# Side-chain replacements in a minibinder against a Curtobacterium phosphodiesterase

The starting design was an 89-residue helical minibinder, modelled with three helices against a phosphodiesterase from an unclassified Curtobacterium.

Target sequence, possibly a single domain: MHTEDASRVPFAAAAGALAAAGIAAVRAARRGRPVHPHGVALRGRIDWYRRAEPSGIGWIDDGAADGQVVEARLSRGIGLPAVLPDIWGLAVRATTPGGPADLLLAATGLGLPDRWMLRPARTPDGLRFTSLVPYRGALGPVLVAARALPGPTLPSDPSASAAVLDEGSWVLELLHAEPLGVWHPFARLVLARDAGTTDTDTGTRFDPMLRPLPGSGTYRWTRALREPSYAVAREGLAGSASVPLGTTRPLPR

Starting binder: LLSVQQVFDALFNRANEIDAAPDDDADSEKEGAGYALMAMSLGGAETFKDSPVSDETYDILLDIFWDFLGGDKKAYRDARRFLEAVKAS

A model of the two together, with the target as the first chain:
Amino acid sequence: MHTEDASRVPFAAAAGALAAAGIAAVRAARRGRPVHPHGVALRGRIDWYRRAEPSGIGWIDDGAADGQVVEARLSRGIGLPAVLPDIWGLAVRATTPGGPADLLLAATGLGLPDRWMLRPARTPDGLRFTSLVPYRGALGPVLVAARALPGPTLPSDPSASAAVLDEGSWVLELLHAEPLGVWHPFARLVLARDAGTTDTDTGTRFDPMLRPLPGSGTYRWTRALREPSYAVAREGLAGSASVPLGTTRPLPR
Amino acid sequence: LLSVQQVFDALFNRANEIDAAPDDDADSEKEGAGYALMAMSLGGAETFKDSPVSDETYDILLDIFWDFLGGDKKAYRDARRFLEAVKAS
């Protein structure tokens, strides 16, 4: 056990980090700024492992024998300059027989409590991405993650990643877990540059509530985690640290 | 005496009860999310899921709930009663 107990440090930090990410996205959209303004469009496929621990979600457990074609977007979430760390996002749309299915993942750790904590990074190299919130499965709640495997070095500017991925693939491992459980690998996600587009980015909107994973449900309360209740948490953060005034409510006296 | 896993399950089950209720409005969604947020805030490495939950931890969880619900006094009182019942189980 290290000196800083997870129970003392991460509760407020985890709540604040989750709320702050949602808050920043909403405020940027409301001011007319694009949410995730810098990204790179990717295409590829998911190839399921033949044997994996059951999750209770059919899309995860049964997969597709020939894999599924995907489109994806790797992006900087806040839009900070490339020299600074940002919260990276990975959005994936799988083509399933029942229609498109969306995963929306954010850079976090994989441990406890780290799977609930956004992790700033300058580059996407070695990042781990999680859904932060669970999907409803037949065996209970299921988290989804993607872990970058060794491969090309991706730069801090997503537009520059396009050139790197013209010449190689970015491979991630897909995993599932119970909220407090260990991660179980279930598939490989192989991504490359979408050479069929004239832009390096995409305007595609990914929405896991509208396009859930086949055989899963969603929890209605996850909508409220994206709402501006973060204003209370942000007011608390502003009372203890500097916050750009253009992105927050007036502080209480 | 209750473990992190037991308290997590109680909080998450409460979130799901609210989610399944026929009352489908924004207040019930946010209240359910508050219980889920307490559950997700309760964590540690795999070796900690069997650890006992201290009284200080329950207070921290209630503070998170209070902040998330914007100081909703009724919801806070209900959450406090719920966690007291969990502790007594």
């Amino acid at each position: 056990m290290h000196t800083e107990d997870a129970s003392r440090v991460p509760f407020a930090a985890a709540a604040g980090a989750l709320a702050a990410a949602g808050i920043a996205a909403v405020r940027a959209a409301r001011r007319g700024r694009p949410v995730h303004p810098h990204g790179v469009a990717l295409r590829g496929r998911i190839d399921w492992y033949r044997r994996a621990e059951p999750s209770g979600i059919g899309w995860i457990d049964d997969g597709a024998a020939d894999g599924q074609v995907v489109e994806a977007r790797l992006s900087r979430g806040i839009g900070l300059p490339a020299v600074l760390p940002d919260i990276w996002g990975l959005a994936v749309r799988a083509t399933t027989p029942g229609g498109p299915a969306d995963l929306l993942l954010a850079a976090t750790g994989l441990g406890l409590p780290d799977r609930w904590m956004l992790r700033p990074a300058r580059t996407p190299d070695g990042l781990r991405f999680t859904s932060l919130v669970p999907y409803r499965g037949a065996l209970g709640p299921v988290l989804v993650a993607a872990r970058a495997l060794p491969g090309p070095t991706l730069p801090s500017d997503p537009s520059a990643s396009a050139a790197v991925l013209d010449e190689g693939s970015w491979v991630l491992e897909l995993l599932h877990a119970e909220p407090l459980g260990v991660w179980h690998p279930f598939a490989r996600l192989v991504l490359a540059r979408d050479a069929g587009t004239t832009d390096t980015d995409t305007g595609t909107r990914f929405d896991p509530m509208l396009r859930p994973l086949p055989g899963s449900g969603t929890y209605r309360w996850t909508r409220a985690l994206r709402e501006p209740s973060y204003a209370v948490a942000r007011e608390g953060l502003a009372g203890s640290a500097s916050v750009p005034l253009g992105t927050t409510r007036p502080l209480p006296r | 005496l209750l473990s992190v896993q037991q308290v997590f399950d109680a909080l998450f089950n409460r979130a799901n009860e609210i989610d399944a209720a026929p009352d489908d409005d924004a207040d019930s969604e946010k209240e359910g999310a508050g219980y889920a947020l307490m559950a997700m805030s309760l964590g540690g490495a795999e070796t900690f899921k069997d650890s006992p939950v201290s009284d200080e931890t329950y207070d921290i969880l209630l503070d998170i709930f209070w902040d998330f619900l914007g100081g909703d006094k009724k919801a806070y009182r209900d959450a406090r009663r719920f966690l007291e019942a969990v502790k007594a189980s």

Every structure and every effect on binding described here came from computation, not from an experiment.

On binder helix 1, F8 lay against target P179 and L180, F12 sat among target P134, P141, Y219 and W221, and D19 formed salt bridges with target R136 and R220. Helix 2 brought A33 and A36 against target W221 and M40 against target W116, while helix 3 met target F11 and L225. Each candidate was made from and compared with the current lead, initially this design.

## 1. F48M and D67H

Together, F48M and D67H left predicted binding about the same. Loop position 48 had no lasting target contact with either side chain, and on helix 3, H67 gave up only the aspartate's faint touch on target V232. Neither replacement was kept.

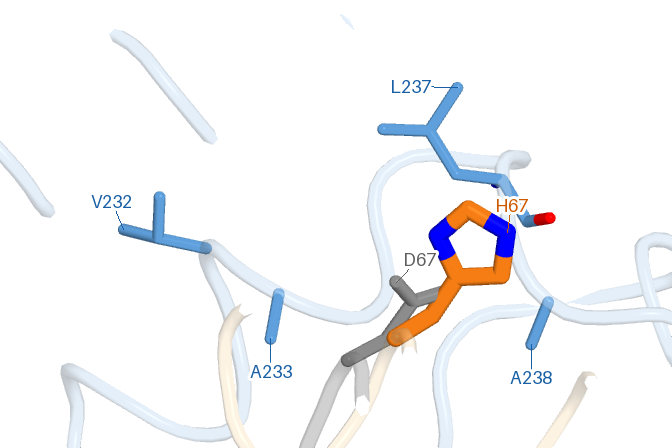
D67H near target V232, A233, L237 and A238, with the old side chain gray, the new one orange and target residues blue. Only one of the repeated predictions is pictured each time, with dashes for its possible hydrogen bonds; the discussion ignores those that don't recur across predictions.

## 2. A33S

A33S made little difference to expected affinity and was set aside. Serine preserved this helix 2 position's packing with target W221 and L225 and added a hydrogen bond to the W221 backbone. The binder shifted, however, and its I60 left target F11, perhaps offsetting the new bond.

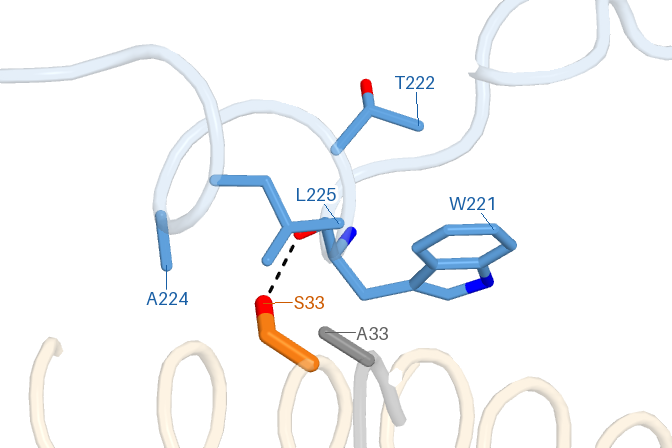
A33S beside target W221, T222, A224 and L225.

## 3. A15V

With A15V on helix 1, predicted binding hardly changed, so alanine stayed. Valine rested against target W221, which alanine had only grazed. As the binder moved, its D24 gained a salt bridge to target R223 while its D19 lost one to target R220, among other exchanges that may have cancelled out.

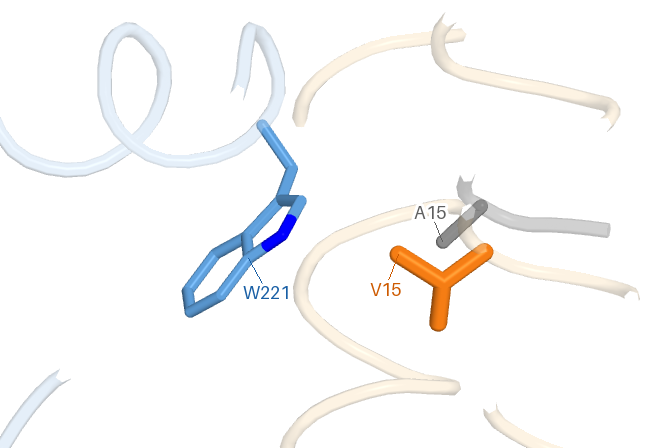
A15V next to target W221.

## 4. L42M

L42M was predicted to diminish binding sharply and was dropped. L42, on helix 2, had no consistent target contact, yet the variant could not be placed on the target reliably. The contacts did not explain this result.

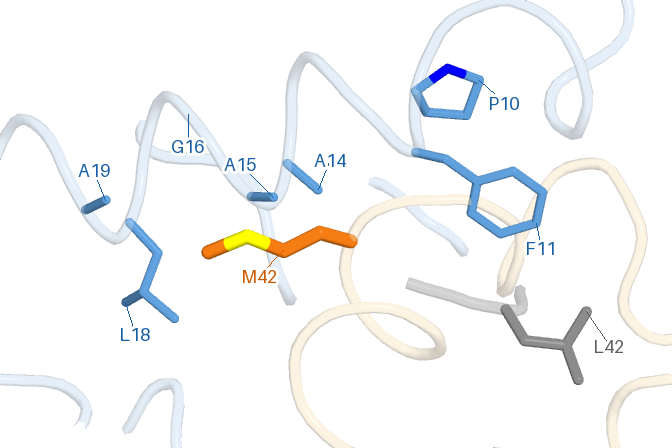
L42M overlaid on the earlier pose, near target P10, F11, A15 and L18.

## 5. D19A and A20D

The pair D19A and A20D was predicted to boost binding greatly, and this candidate became the current lead. On helix 1, A19 gave up the aspartate's salt bridges and hydrogen bonds but still lay against target R220 and W221. D20 took over the bridge to target R136, where A20 had merely brushed target R220. In the shifted pose, binder M40 also reached target W221.

Moving the charge one position along may have preserved the pairing while letting a nonpolar side chain face the tryptophan. Neither replacement was tried alone, so the gain belonged to the pair.

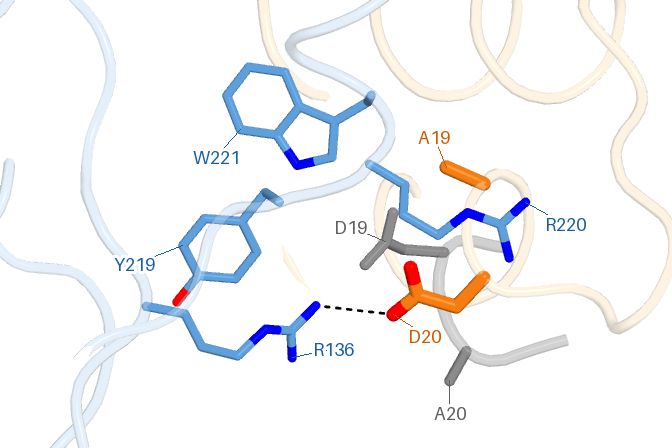
D19A and A20D with target R136, Y219, R220 and W221.

## 6. F12M

F12M was expected to reduce affinity substantially and was rejected. The phenylalanine on helix 1 had touched target P134, P141, Y219 and W221, whereas methionine held only W221 in a shifted pose. A flat ring probably suited these prolines and aromatics better than a flexible chain did.

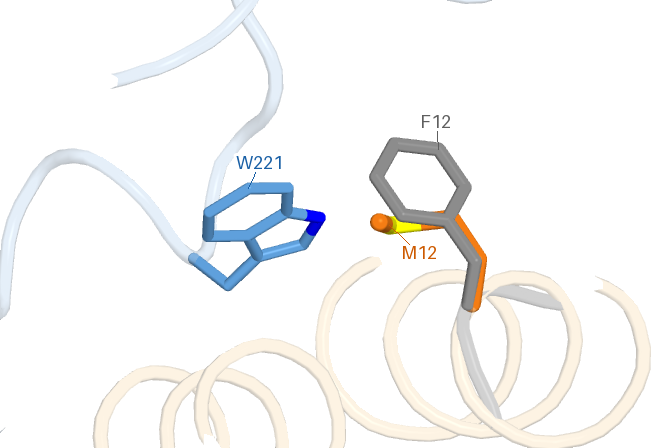
F12M beside target W221, with the old binder overlaid on the new pose.

## 7. A33V

Alanine was retained over A33V, which was predicted to diminish binding greatly. Both side chains met target W221, but with valine the binder moved, losing the bridge from its D20 to target R136 and the contact from its M40 to target W221. Since serine had been tolerated in the starting design, valine's branched bulk was the likely problem.

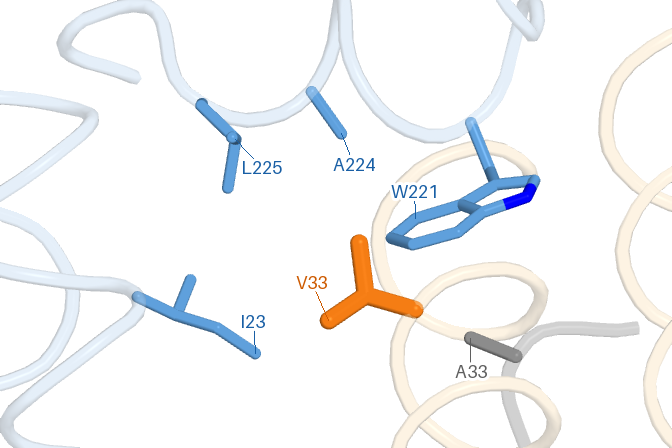
A33V among target I23, W221, A224 and L225.

## 8. Q5V and D63T

Combining Q5V with D63T was expected to reduce affinity, and neither was carried forward. On helix 1, valine met target L180 as glutamine had. On helix 3, T63 skimmed target T248 and L251, where aspartate had made no stable contact. The shifted binder brought its Y76 onto target L251 and P252, but its E29 lost packing with target R223. The contacts pointed to no clear culprit.

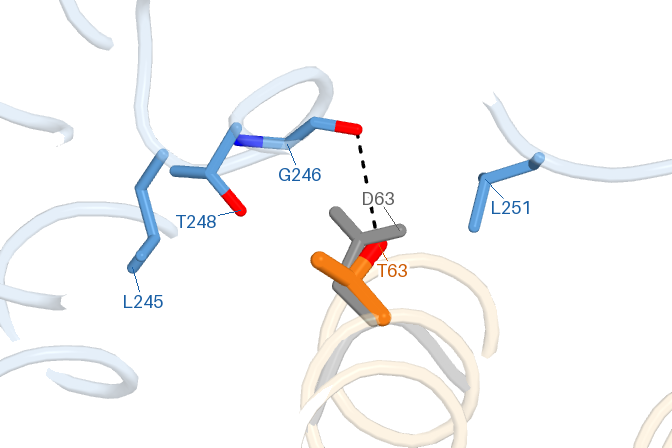
D63T near target L245, G246, T248 and L251, with the old binder overlaid on the new pose.

## 9. G32W

G32W was predicted to diminish binding severely and was discarded. The glycine on helix 2 had just touched target W221, and the variant had no dependable pose. There was probably no room for an indole ring here.

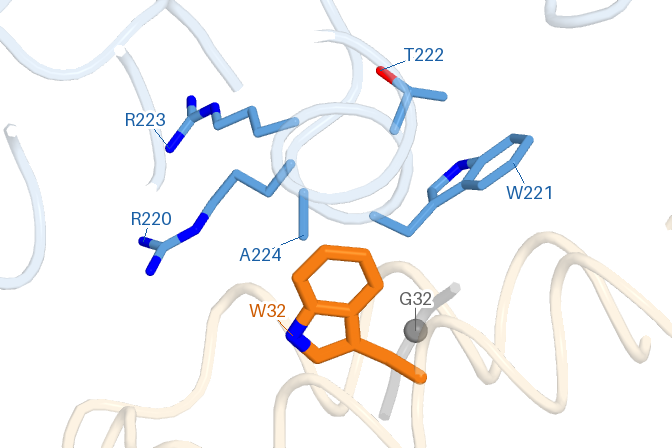
G32W alongside target R220, W221, R223 and A224.

## 10. F12I

The replacement F12I was expected to reduce affinity by a wide margin, so phenylalanine remained. Its packing gave way to glancing contacts with target P141 and W221, and binder M40 slipped off that tryptophan. As with methionine, hydrophobicity alone seemed insufficient.

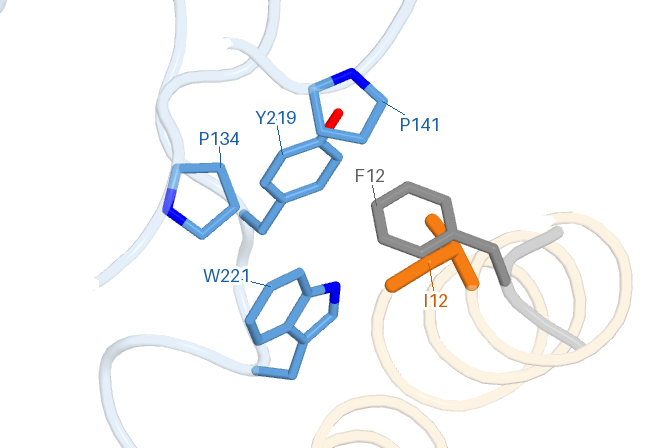
F12I facing target P134, P141, Y219 and W221.

## 11. A36K and M40F

Introduced together, A36K and M40F were predicted to diminish binding drastically and were not adopted. Both original helix 2 residues had leaned on target W221, with M40 also reaching target W116, but the variant's placement was uncertain. A buried charge, a rigid ring in a tight space, or both could have been responsible.

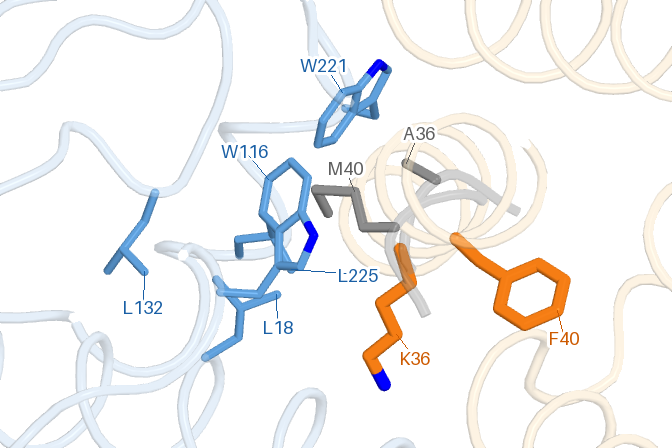
A36K and M40F overlaid on the earlier pose, with target L18, W116, L132, W221 and L225.

## 12. E46Y

E46Y was expected to enhance affinity and joined the current lead. The loop glutamate had only grazed target L112, whereas tyrosine lay against target R8 in a shifted pose. Aromatic rings pair well with arginine, which plausibly outweighed the lost packing between binder E29 and target R223.

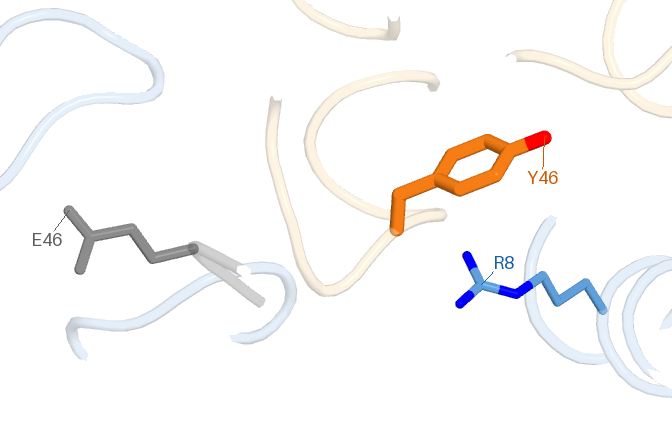
E46Y with target R8, the old binder overlaid on the new pose.

## 13. K30A

Predicted binding was essentially unchanged by K30A, which was not kept. Lysine and alanine alike only brushed target A224 from helix 2, and a new contact between binder A33 and that residue brought no evident benefit.

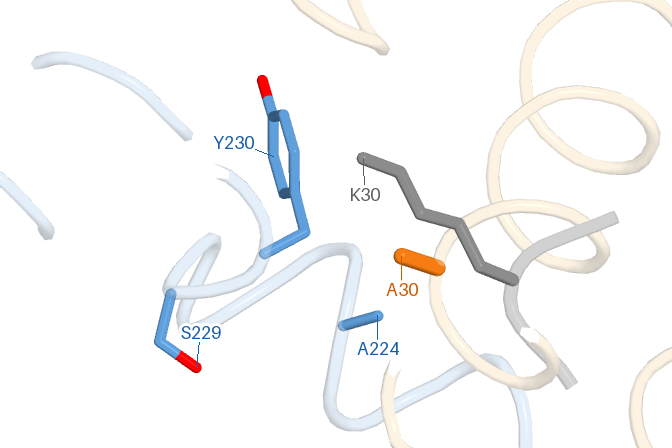
K30A near target A224, S229 and Y230.

## 14. K30R

K30R left expected affinity about level, and lysine stayed. Arginine made the same marginal contact with target A224, while binder E29 gained packing with target R220. Neither length nor positive charge appeared important at position 30.

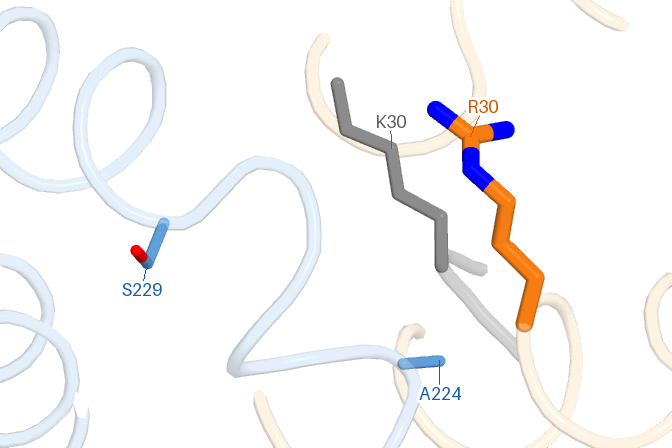
K30R near target A224 and S229.

## 15. V4W and F12W

The candidate carrying V4W and F12W on helix 1 was predicted to diminish binding steeply and was dropped. V4 had scarcely reached target L180, F12 had occupied the proline and aromatic patch, and the variant could not be positioned with confidence. Tryptophan may have been too large at position 12, but its effect could not be separated from that of V4W.

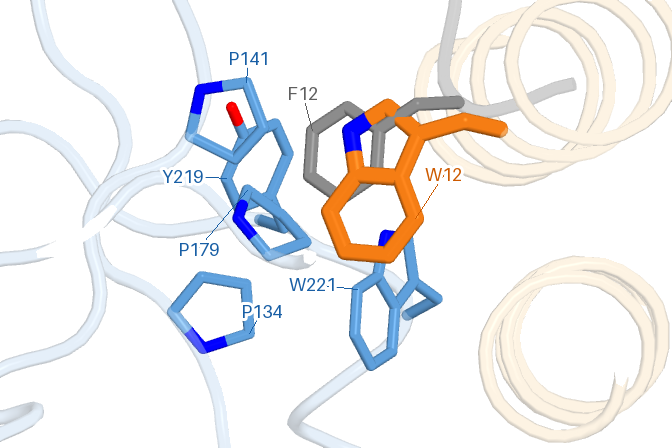
F12W among target P134, P141, P179, Y219 and W221.

## 16. A45M

A45M was predicted to boost binding and entered the current lead. Methionine kept the loop alanine's contact with target A12, extended to target G16, and formed a backbone-to-backbone hydrogen bond with target V9. The longer side chain probably covered surface left open by the target's small residues. Elsewhere, binder L37 met target I23 and binder S54 hydrogen-bonded to target R8, although binder E29 lost its bridge to target R223.

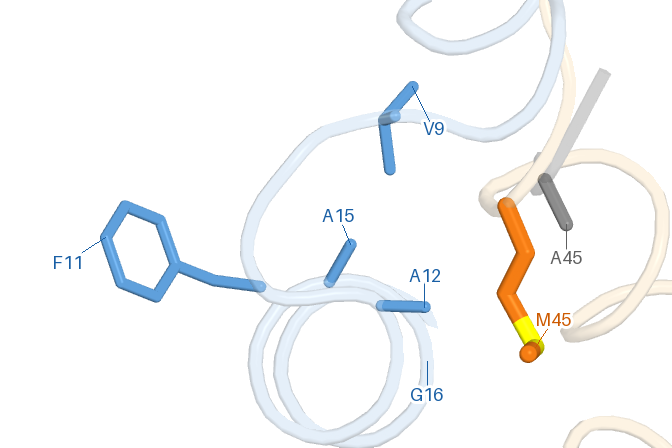
A45M with target V9, F11, A12, A15 and G16.

## 17. T47N

T47N had no appreciable effect on predicted binding, so threonine was kept. Both loop residues hydrogen-bonded to the backbone of target S7, and asparagine also reached that of target A6. An extra bond may have gained little in competition with water.

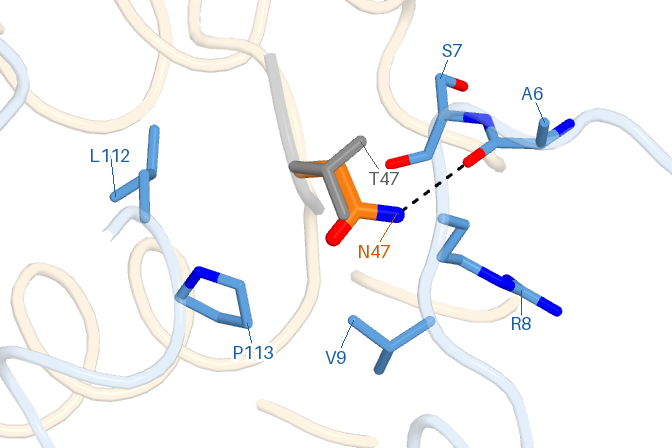
T47N near target A6, S7, R8 and V9.

## The best design and what the target favored

Candidate 16 was best overall, carrying D19A, A20D, A45M and E46Y. Together these were expected to enhance affinity greatly over the start, and the interface was modelled with confidence.

Final binder: LLSVQQVFDALFNRANEIADAPDDDADSEKEGAGYALMAMSLGGMYTFKDSPVSDETYDILLDIFWDFLGGDKKAYRDARRFLEAVKAS

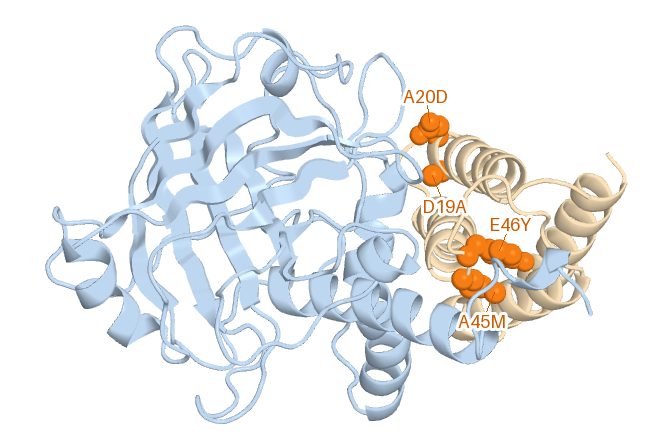
The final complex, with the target pale blue, the binder pale orange and side chains that differ from the start as orange spheres.

The predictions favored a close nonpolar fit around target W221: phenylalanine at binder position 12, small residues at 32, 33 and 36, and methionine at 40, although 36 and 40 were only changed together. Beside this core, they preferred binder A19 paired with an aspartate at 20 facing target R136. In the binder loop, they favored a longer hydrophobic side chain at 45 against target A12 and G16, and an aromatic at 46 against target R8. Binder F8, L37 and F68 supplied further packing but were never varied, while positions 15, 30 and 47 tolerated the replacements tried.

The predictions argued against swapping binder F12 for an aliphatic residue, crowding helix 2 where it faced target W221, or assuming that a binder residue without steady contacts, such as L42, was free to change.